# Side-chain changes in a helical minibinder against an actinomycete DUF3558 protein

A binder at this site must fit a chemically mixed surface, where aliphatic and aromatic side chains lie among polar groups and charges of both signs. Covering the nonpolar parts can pay, but any polar group stripped of water needs a new partner. The target is a DUF3558 domain-containing protein from Actinomycetes, possibly one domain of it, and the binder is a 79-residue helical hairpin that faces it mainly with its first helix.

Target sequence: MNPHNSPRARNSGRMRVTALTTFLALALSGCAAAGAEKPLPERPSAGPSASPGATASAAADGPSPAATMVCGDETRTNIVKALSLPSEPPTTDSWADKLYTCTYTLPSGHLMLSVKETSDPETARKFFDGLQQQAPGAAPIEGLANLGFPAFQTPTSAVFTKDNFVLTVDAAALPSTLGPHAVSRDAFAYQVATAVLACWSE

Starting binder: DDERRRRKLEFRLYRLDNELEVFQKFLQRMMRKLARRIEERGSGVAEAEYDILLRLSEAVEEVIEVLEILEEEIERARR

Predicted structure:
């Protein structure tokens, strides 16, 4: 006689949804360093100058943090790990016309990550659609990362849009297979794009 | 060889981790939409859908935690 598995736990599942919406949904992201959701890092910093619009570009006209992170340490580390690189690759960056571009010099060629910043999601979608219409061999991305984010891929690139940003991972200057584990160029571009999306804040 | 297989495993673990984190953001977005409907209309159907998504989100988070433990173990073995 094996009085195993009593379904007593069923009764406790009757929890009401009352108040359970509490903070659990804030369970933390696993994006490594991104877990620096310290209370105040980005605060509008004590609006030190509570003068909104006093001078439109009072501080700087540089790219947003969402754009510059494609050249940052976390993205660089993901690329190193994805290709098993022996050392961190050098980068150069540029910012013009609301387009931030980071170029990685890898042993096998160049990888370019770019983020177009637009005024709103509709404008971002128009820019995205224009890229897709002109991209040879564009196909929808299939996978978990594509849920809820418009995206397409070519044999050499992956393009996502989220909010007012359009991310392009351009691997056209790389060989068709990469790294000691022979990952395909398109799988690599997809991987880099998803690593960036995973770290982008909501 | 062993090194090549290990690097293949690492690539797949990182890929899956990133994909699940993006999927988690999608779930949170859907839950926020449902929460607004519940506040505005008090819908029992929306509450049930919210609970399902919450359970899924919690399961996804548990998988992410396991993946990150595995990544740390692999990195530790390299040291």
């Amino acid at each position: 006689m094996n009085p195993h598995n009593s379904p007593r736990a069923r009764n406790s599942g009757r929890m009401r949804v009352t108040a359970l919406t509490t903070f659990l949904a804030l369970a933390l992201s696993g994006c490594a360093a991104a877990g620096a959701e310290k209370p105040l890092p980005e605060r509008p910093s004590a609006g030190p100058s509570a003068s909104p619009g006093a001078t439109a570009s009072a501080a700087a006209d540089g790219p947003s943090p969402a754009a510059t992170m494609v050249c940052g340490d976390e993205t660089r580390t993901n690329i190193v790990k994805a290709l098993s690189l022996p050392s961190e690759p050098p980068t150069t960056d540029s910012w013009a016309d609301k387009l931030y571009t980071c170029t990685y010099t890898l042993p096998s060629g160049h990888l370019m990550l770019s983020v177009k910043e637009t005024s709103d999601p509709e404008t971002a979608r128009k820019f995205f659609d224009g890229l897709q219409q002109q991209a040879p061999g564009a196909a929808p991305i299939e996978g978990l990362a594509n849920l809820g984010f418009p995206a397409f891929q070519t044999p050499t690139s992956a393009v996502f849009t989220k909010d007012n940003f359009v991310l392009t991972v351009d691997a056209a200057a790389l060989p068709s297979t990469l790294g000691p584990h022979a990952v395909s160029r398109d799988a690599f571009a997809y991987q880099v794009a998803t690593a960036v999306l995973a770290c982008w804040s909501e | 060889d062993d090194e090549r297989r290990r690097r293949k495993l690492e690539f797949r673990l990182y890929r899956l981790d990133n994909e699940l984190e993006v999927f988690q953001k999608f779930l949170q977005r859907m839950m926020r939409k449902l929460a607004r409907r519940i506040e505005e209309r008090g819908s029992g159907v929306a509450e049930a859908e919210y609970d399902i998504l919450l359970r899924l989100s919690e399961a996804v988070e548990e998988v992410i935690e396991v993946l990150e433990i595995l990544e740390e173990e692999i990195e530790r073995a390299r040291r």

All structures and binding changes described here are computational predictions, and none is confirmed by measurement. Each trial is compared with the parent sequence, meaning the best design up to that point.

## 1. Glutamine in place of Arg15

Binder Arg15, in the first helix, lies against target Tyr190 and Gln191. With glutamine, predicted affinity is higher, and the variant becomes the parent sequence. Gln15 touches only Tyr190, while the binder shifts and its Arg29 settles against target Glu202. A shorter, neutral side chain may let the helix seat more comfortably.

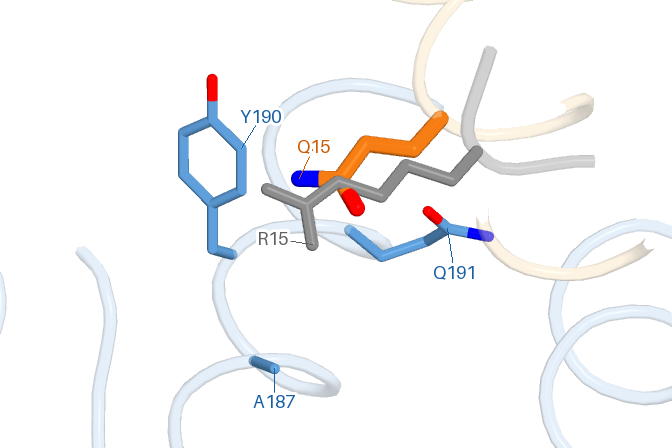
Gln15 (orange) in place of Arg15 (gray), with target Ala187, Tyr190 and Gln191 (blue). Here and below, any dashes link polar atoms that lie close in one sampled model; the text follows the consensus of the predictions, so the two can differ.

## 2. Valine in place of Lys25, alanine in place of Leu54

Binder Lys25 hydrogen-bonds to the backbone of target Ala198 and Trp200 and rests on Ala198 and Glu202. Leu54, in the second helix, has no lasting target contact. The pair is predicted to weaken binding and is discarded. Val25 touches only target Ser201, and in the shifted pose binder Arg7 leaves target Ser84. Valine's lack of a side-chain hydrogen-bond donor is a likely cause, though Ala54 may also loosen the hairpin.

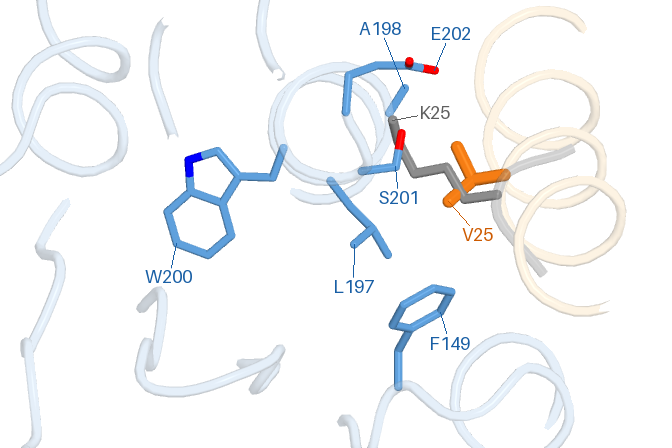
Valine in place of Lys25, with target Phe149, Leu197, Ala198 and Trp200 to Glu202.

## 3. Histidine in place of Lys25, leucine in place of Glu58

These mutations replace the same backbone-binding lysine and a second-helix glutamate that does not engage the target. Predicted binding is reduced. His25 keeps the hydrogen bond to target Ala198 and meets Ser201, but loses Trp200 and Glu202, while Leu58 stays unengaged. The binder moves, breaking the salt bridges from its Arg29 to target Asp163 and Glu202. Histidine may lack lysine's reach and charge, although its effect is not isolated.

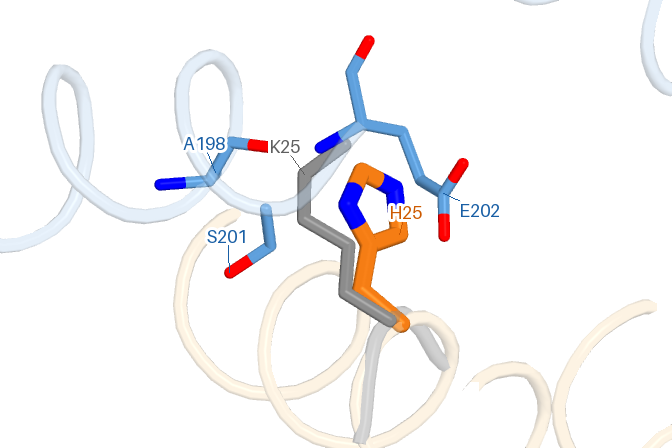
Histidine in place of Lys25 near target Ala198, Ser201 and Glu202, with the old binder laid onto the new pose.

## 4. Lysine in place of Glu21

Binder Glu21 rests against target Ala198. By the model, the lysine variant is far less likely to bind, and no reliable complex emerges. The small original contact hardly explains this. One possibility is that charge reversal turns attraction to binder Lys25, a helical turn away, into repulsion.

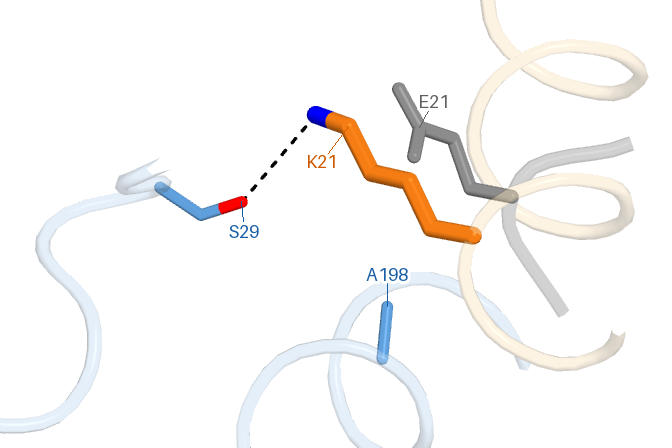
Lysine in place of Glu21, with target Ser29 and Ala198.

## 5. Proline in place of Glu58

Binder Glu58 sits within the second helix, without a persistent target partner. Proline is predicted to be strongly deleterious, leaving the binder's placement uncertain. Because proline lacks the amide hydrogen that a helix needs, the damage is probably to the binder's fold.

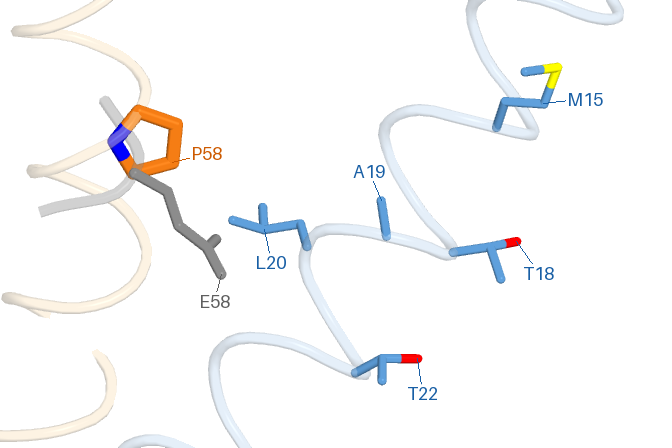
Proline in place of Glu58, with target Met15, Thr18, Ala19, Leu20 and Thr22.

## 6. Tyrosine in place of Arg4, lysine in place of Arg29

Binder Arg4 only grazes target Pro180, His181 and Ala182. Arg29 lies on target Phe149 and Glu202 and forms salt bridges with Asp163 and Glu202, despite the like charge of nearby Lys162. Together the mutations give lower predicted affinity. Tyr4 rests on His181, but Lys29 holds no target partner, and the shift also parts binder Arg7 from Ser84 and Lys25 from Glu202. Positive charge alone may not replace arginine's broad, flat guanidinium, though Tyr4 could share the blame.

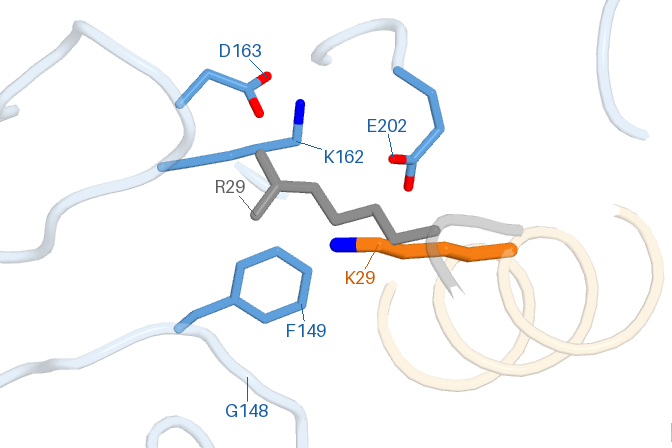
Lysine in place of Arg29, with target Gly148, Phe149, Lys162, Asp163 and Glu202.

## 7. Tryptophan in place of Phe11, histidine in place of Phe26

Binder Phe11 nestles among target Ala82, His181, Val183, Ala187 and Gln191, and Phe26 covers target Leu147. Predicted binding is sharply reduced, with no dependable arrangement of the chains. Tryptophan may be too bulky for the first site, or histidine too polar for the second; this trial cannot distinguish them.

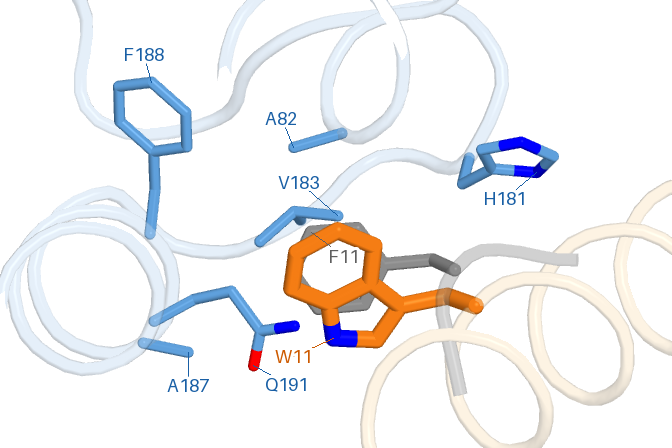
Tryptophan in place of Phe11, with target Ala82, His181, Val183, Ala187, Phe188 and Gln191.

## 8. Arginine in place of Lys8, histidine in place of Phe23

Binder Lys8 leans on target His181, and Phe23 on target Leu147. The model rates this variant much less likely to bind and cannot place it with confidence. Since arginine preserves the charge, a polar ring beside Leu147 is the more plausible cause, but neither mutation is tested alone.

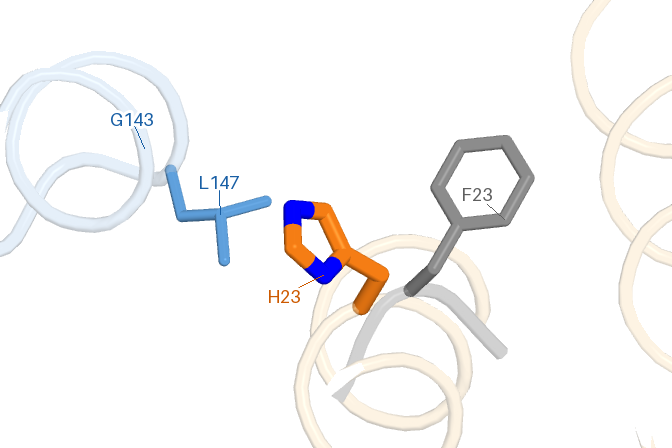
Histidine in place of Phe23, with target Gly143 and Leu147.

## 9. Histidine in place of Glu62

Binder Glu62, in the second helix, makes no sustained contact with the target. The mutation is predicted to weaken binding greatly. His62 is likewise unengaged, yet the pose changes: binder Lys25 loses its hydrogen bond to target Ala198, and Arg29 moves away from target Lys162. These changes do not readily explain so large a loss.

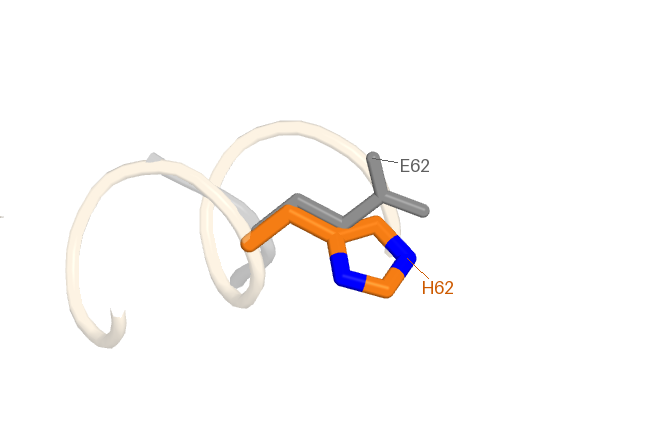
Histidine in place of Glu62, with the old binder laid onto the new pose and no target residue near enough to draw.

## 10. Tryptophan in place of Val22

Binder Val22 fits against a nonpolar patch formed by target Phe149, Leu197 and Ala198. Predicted affinity is far lower with tryptophan, and the model finds no convincing complex. The indole probably overfills the space and holds the helix away from the target.

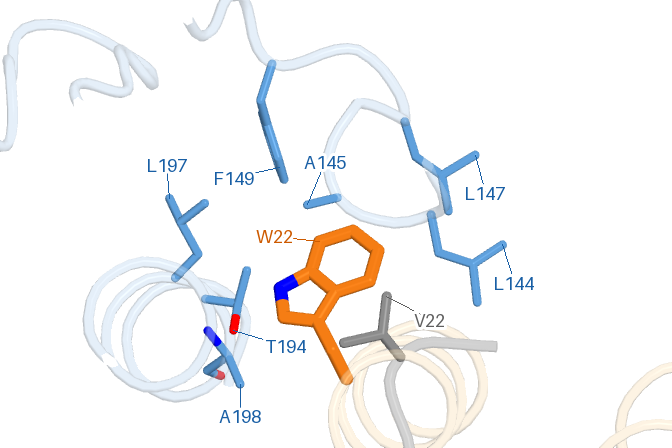
Tryptophan in place of Val22, with target Leu144, Ala145, Leu147, Phe149, Thr194, Leu197 and Ala198.

## 11. Threonine in place of Phe11, proline in place of Arg32

Binder Phe11 occupies the site around target Ala82, Val183 and Ala187, whereas Arg32 just brushes target Glu202. The combination is predicted to be severely deleterious, and no trustworthy pose remains. Threonine would leave much of the site empty and proline would disrupt the first helix, so either could be responsible.

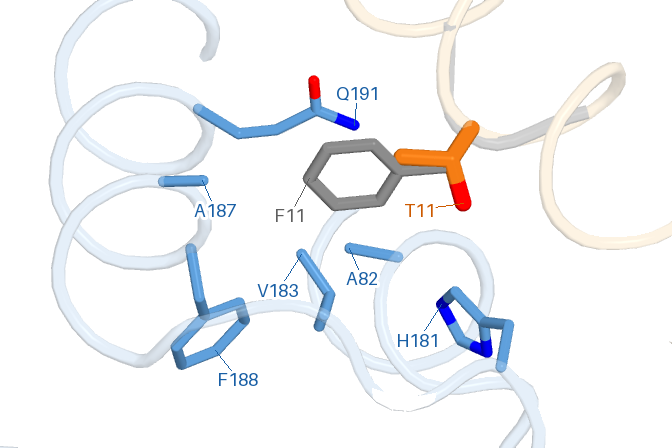
Threonine in place of Phe11 near target Ala82, His181, Val183, Ala187, Phe188 and Gln191, with the variant laid onto the earlier pose.

## 12. Leucine in place of Arg29

Here binder Arg29, which covers target Phe149 and pairs with Asp163 and Glu202, is changed alone. Predicted binding is greatly reduced. Leu29 finds no lasting partner, and binder Lys25 slips off Glu202 as the pose moves. Together with the lysine variant, this suggests that the site favors arginine's combination of length, shape and charge.

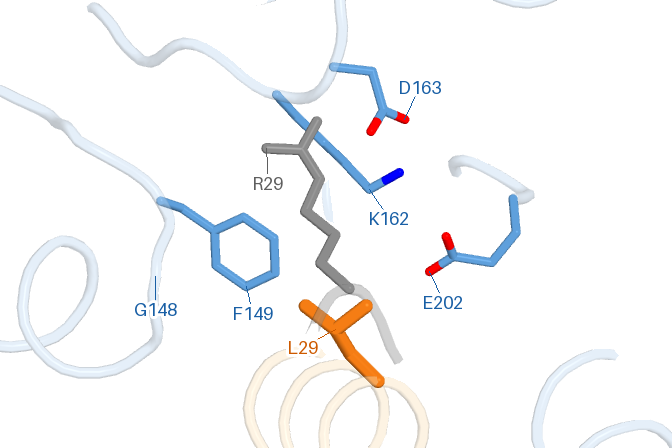
Leucine in place of Arg29, with target Gly148, Phe149, Lys162, Asp163 and Glu202.

## 13. Leucine in place of Tyr14, aspartate in place of Glu19

Binder Tyr14 lies against target Lys81, while Glu19 touches and hydrogen-bonds to target Tyr190. The pair is predicted to be beneficial and joins Gln15 in the new parent sequence. Leu14 contacts both Lys81 and Ala82, and Asp19 only skims Tyr190 and Thr194. In the adjusted pose, binder Gln15 meets target Gln191 and hydrogen-bonds to Thr194, Asn18 bonds to the Gln191 backbone, and Phe11 leaves His181. The smaller side chains may let these amides reach their partners, but neither mutation can be credited separately.

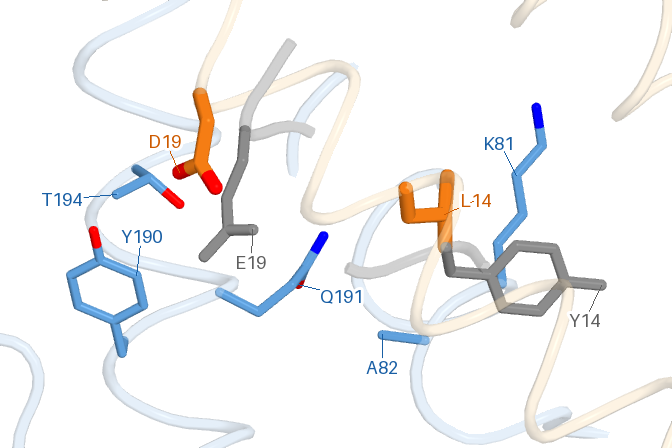
Leucine and aspartate in place of Tyr14 and Glu19, with target Lys81, Ala82, Tyr190, Gln191 and Thr194.

## 14. Arginine in place of Gln24, glutamate in place of Val66

Neither binder Gln24, in the first helix, nor Val66, in the second, regularly touches the target. Predicted affinity is lower, so the parent sequence stands. The new residues are also unengaged, but the binder shifts and Leu14 loses target Ala82. The effect is presumably indirect, perhaps because a charge at position 66 disturbs packing between the helices.

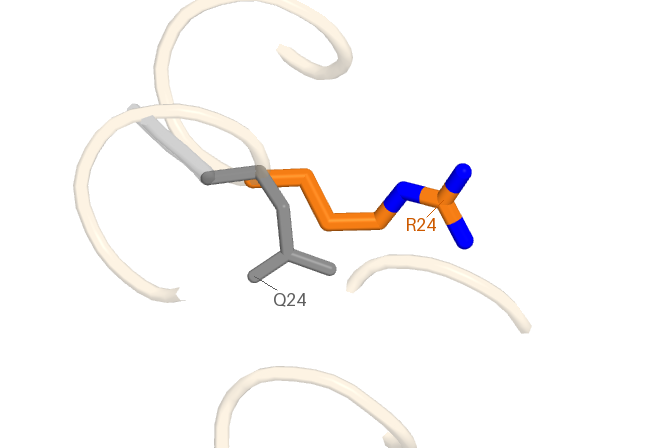
Arginine in place of Gln24, with no target residue near enough to draw.

## 15. Arginine in place of Gln24, valine in place of Lys25

Binder Gln24 has no regular target partner, while Lys25 now lies along target Leu197, Ala198 and Glu202 and bonds to the backbone of Ala198 and Trp200. This variant is less likely to bind, by the model, and is not kept. Arg24 remains unengaged and Val25 touches only Ala198, although the shift brings binder Leu14 onto target Gln191 and Val22 onto Thr194. The lost hydrogen bonds probably matter, but position 25 is never changed alone.

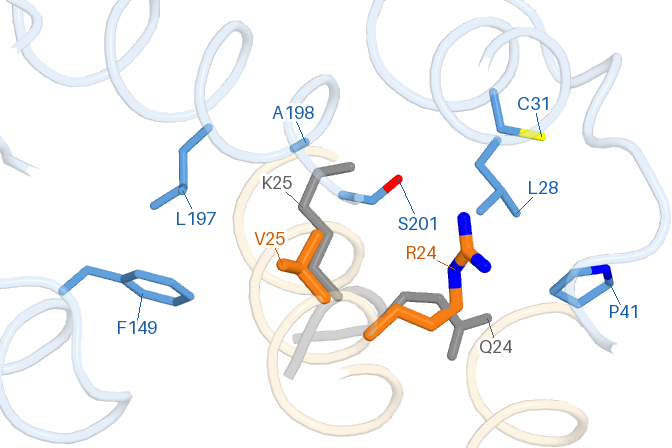
Valine and arginine in place of Lys25 and Gln24, with target Leu28, Cys31, Pro41, Phe149, Leu197, Ala198 and Ser201.

## The resulting design and what the target favors

The best design overall comes from trial 13 and carries Leu14, Gln15 and Asp19. Its predicted binding is far better than that of the starting binder, and its interface is modelled with confidence.

Final binder: DDERRRRKLEFRLLQLDNDLEVFQKFLQRMMRKLARRIEERGSGVAEAEYDILLRLSEAVEEVIEVLEILEEEIERARR

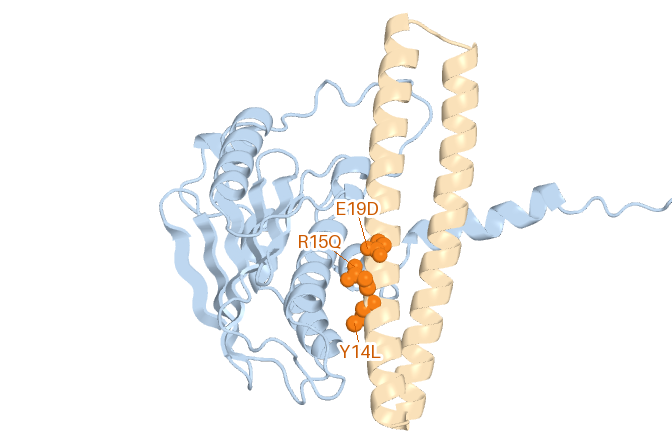
The final complex, with the target pale blue, the binder pale orange and the side chains that differ from the start as orange spheres.

The predictions favor a first helix with closely fitted nonpolar side chains: Phe11 against target Ala82, Val183 and Ala187, Leu14 against Lys81 and Ala82, a compact Val22 against Phe149 and Leu197, and Phe26 against Leu147. Between these, the neutral amides of binder Gln15 and Asn18 suit target Gln191 and Thr194, with a short aspartate nearby at position 19.

Long, basic side chains are favored toward the end of the helix, where binder Lys25 reaches the target backbone at Ala198 and Trp200, and Arg29 pairs with Asp163 and Glu202. At the other end, binder Arg4, Arg7 and Lys8 cover the region of target Ser84, Pro180 and His181.

Single mutations argue against tryptophan at binder position 22, leucine at 29, lysine at 21, proline at 58 and histidine at 62, the last two showing that residues without target contacts can still matter. Paired mutations caution, less firmly, against resizing Phe11, making Phe23 or Phe26 polar, or shortening Lys25.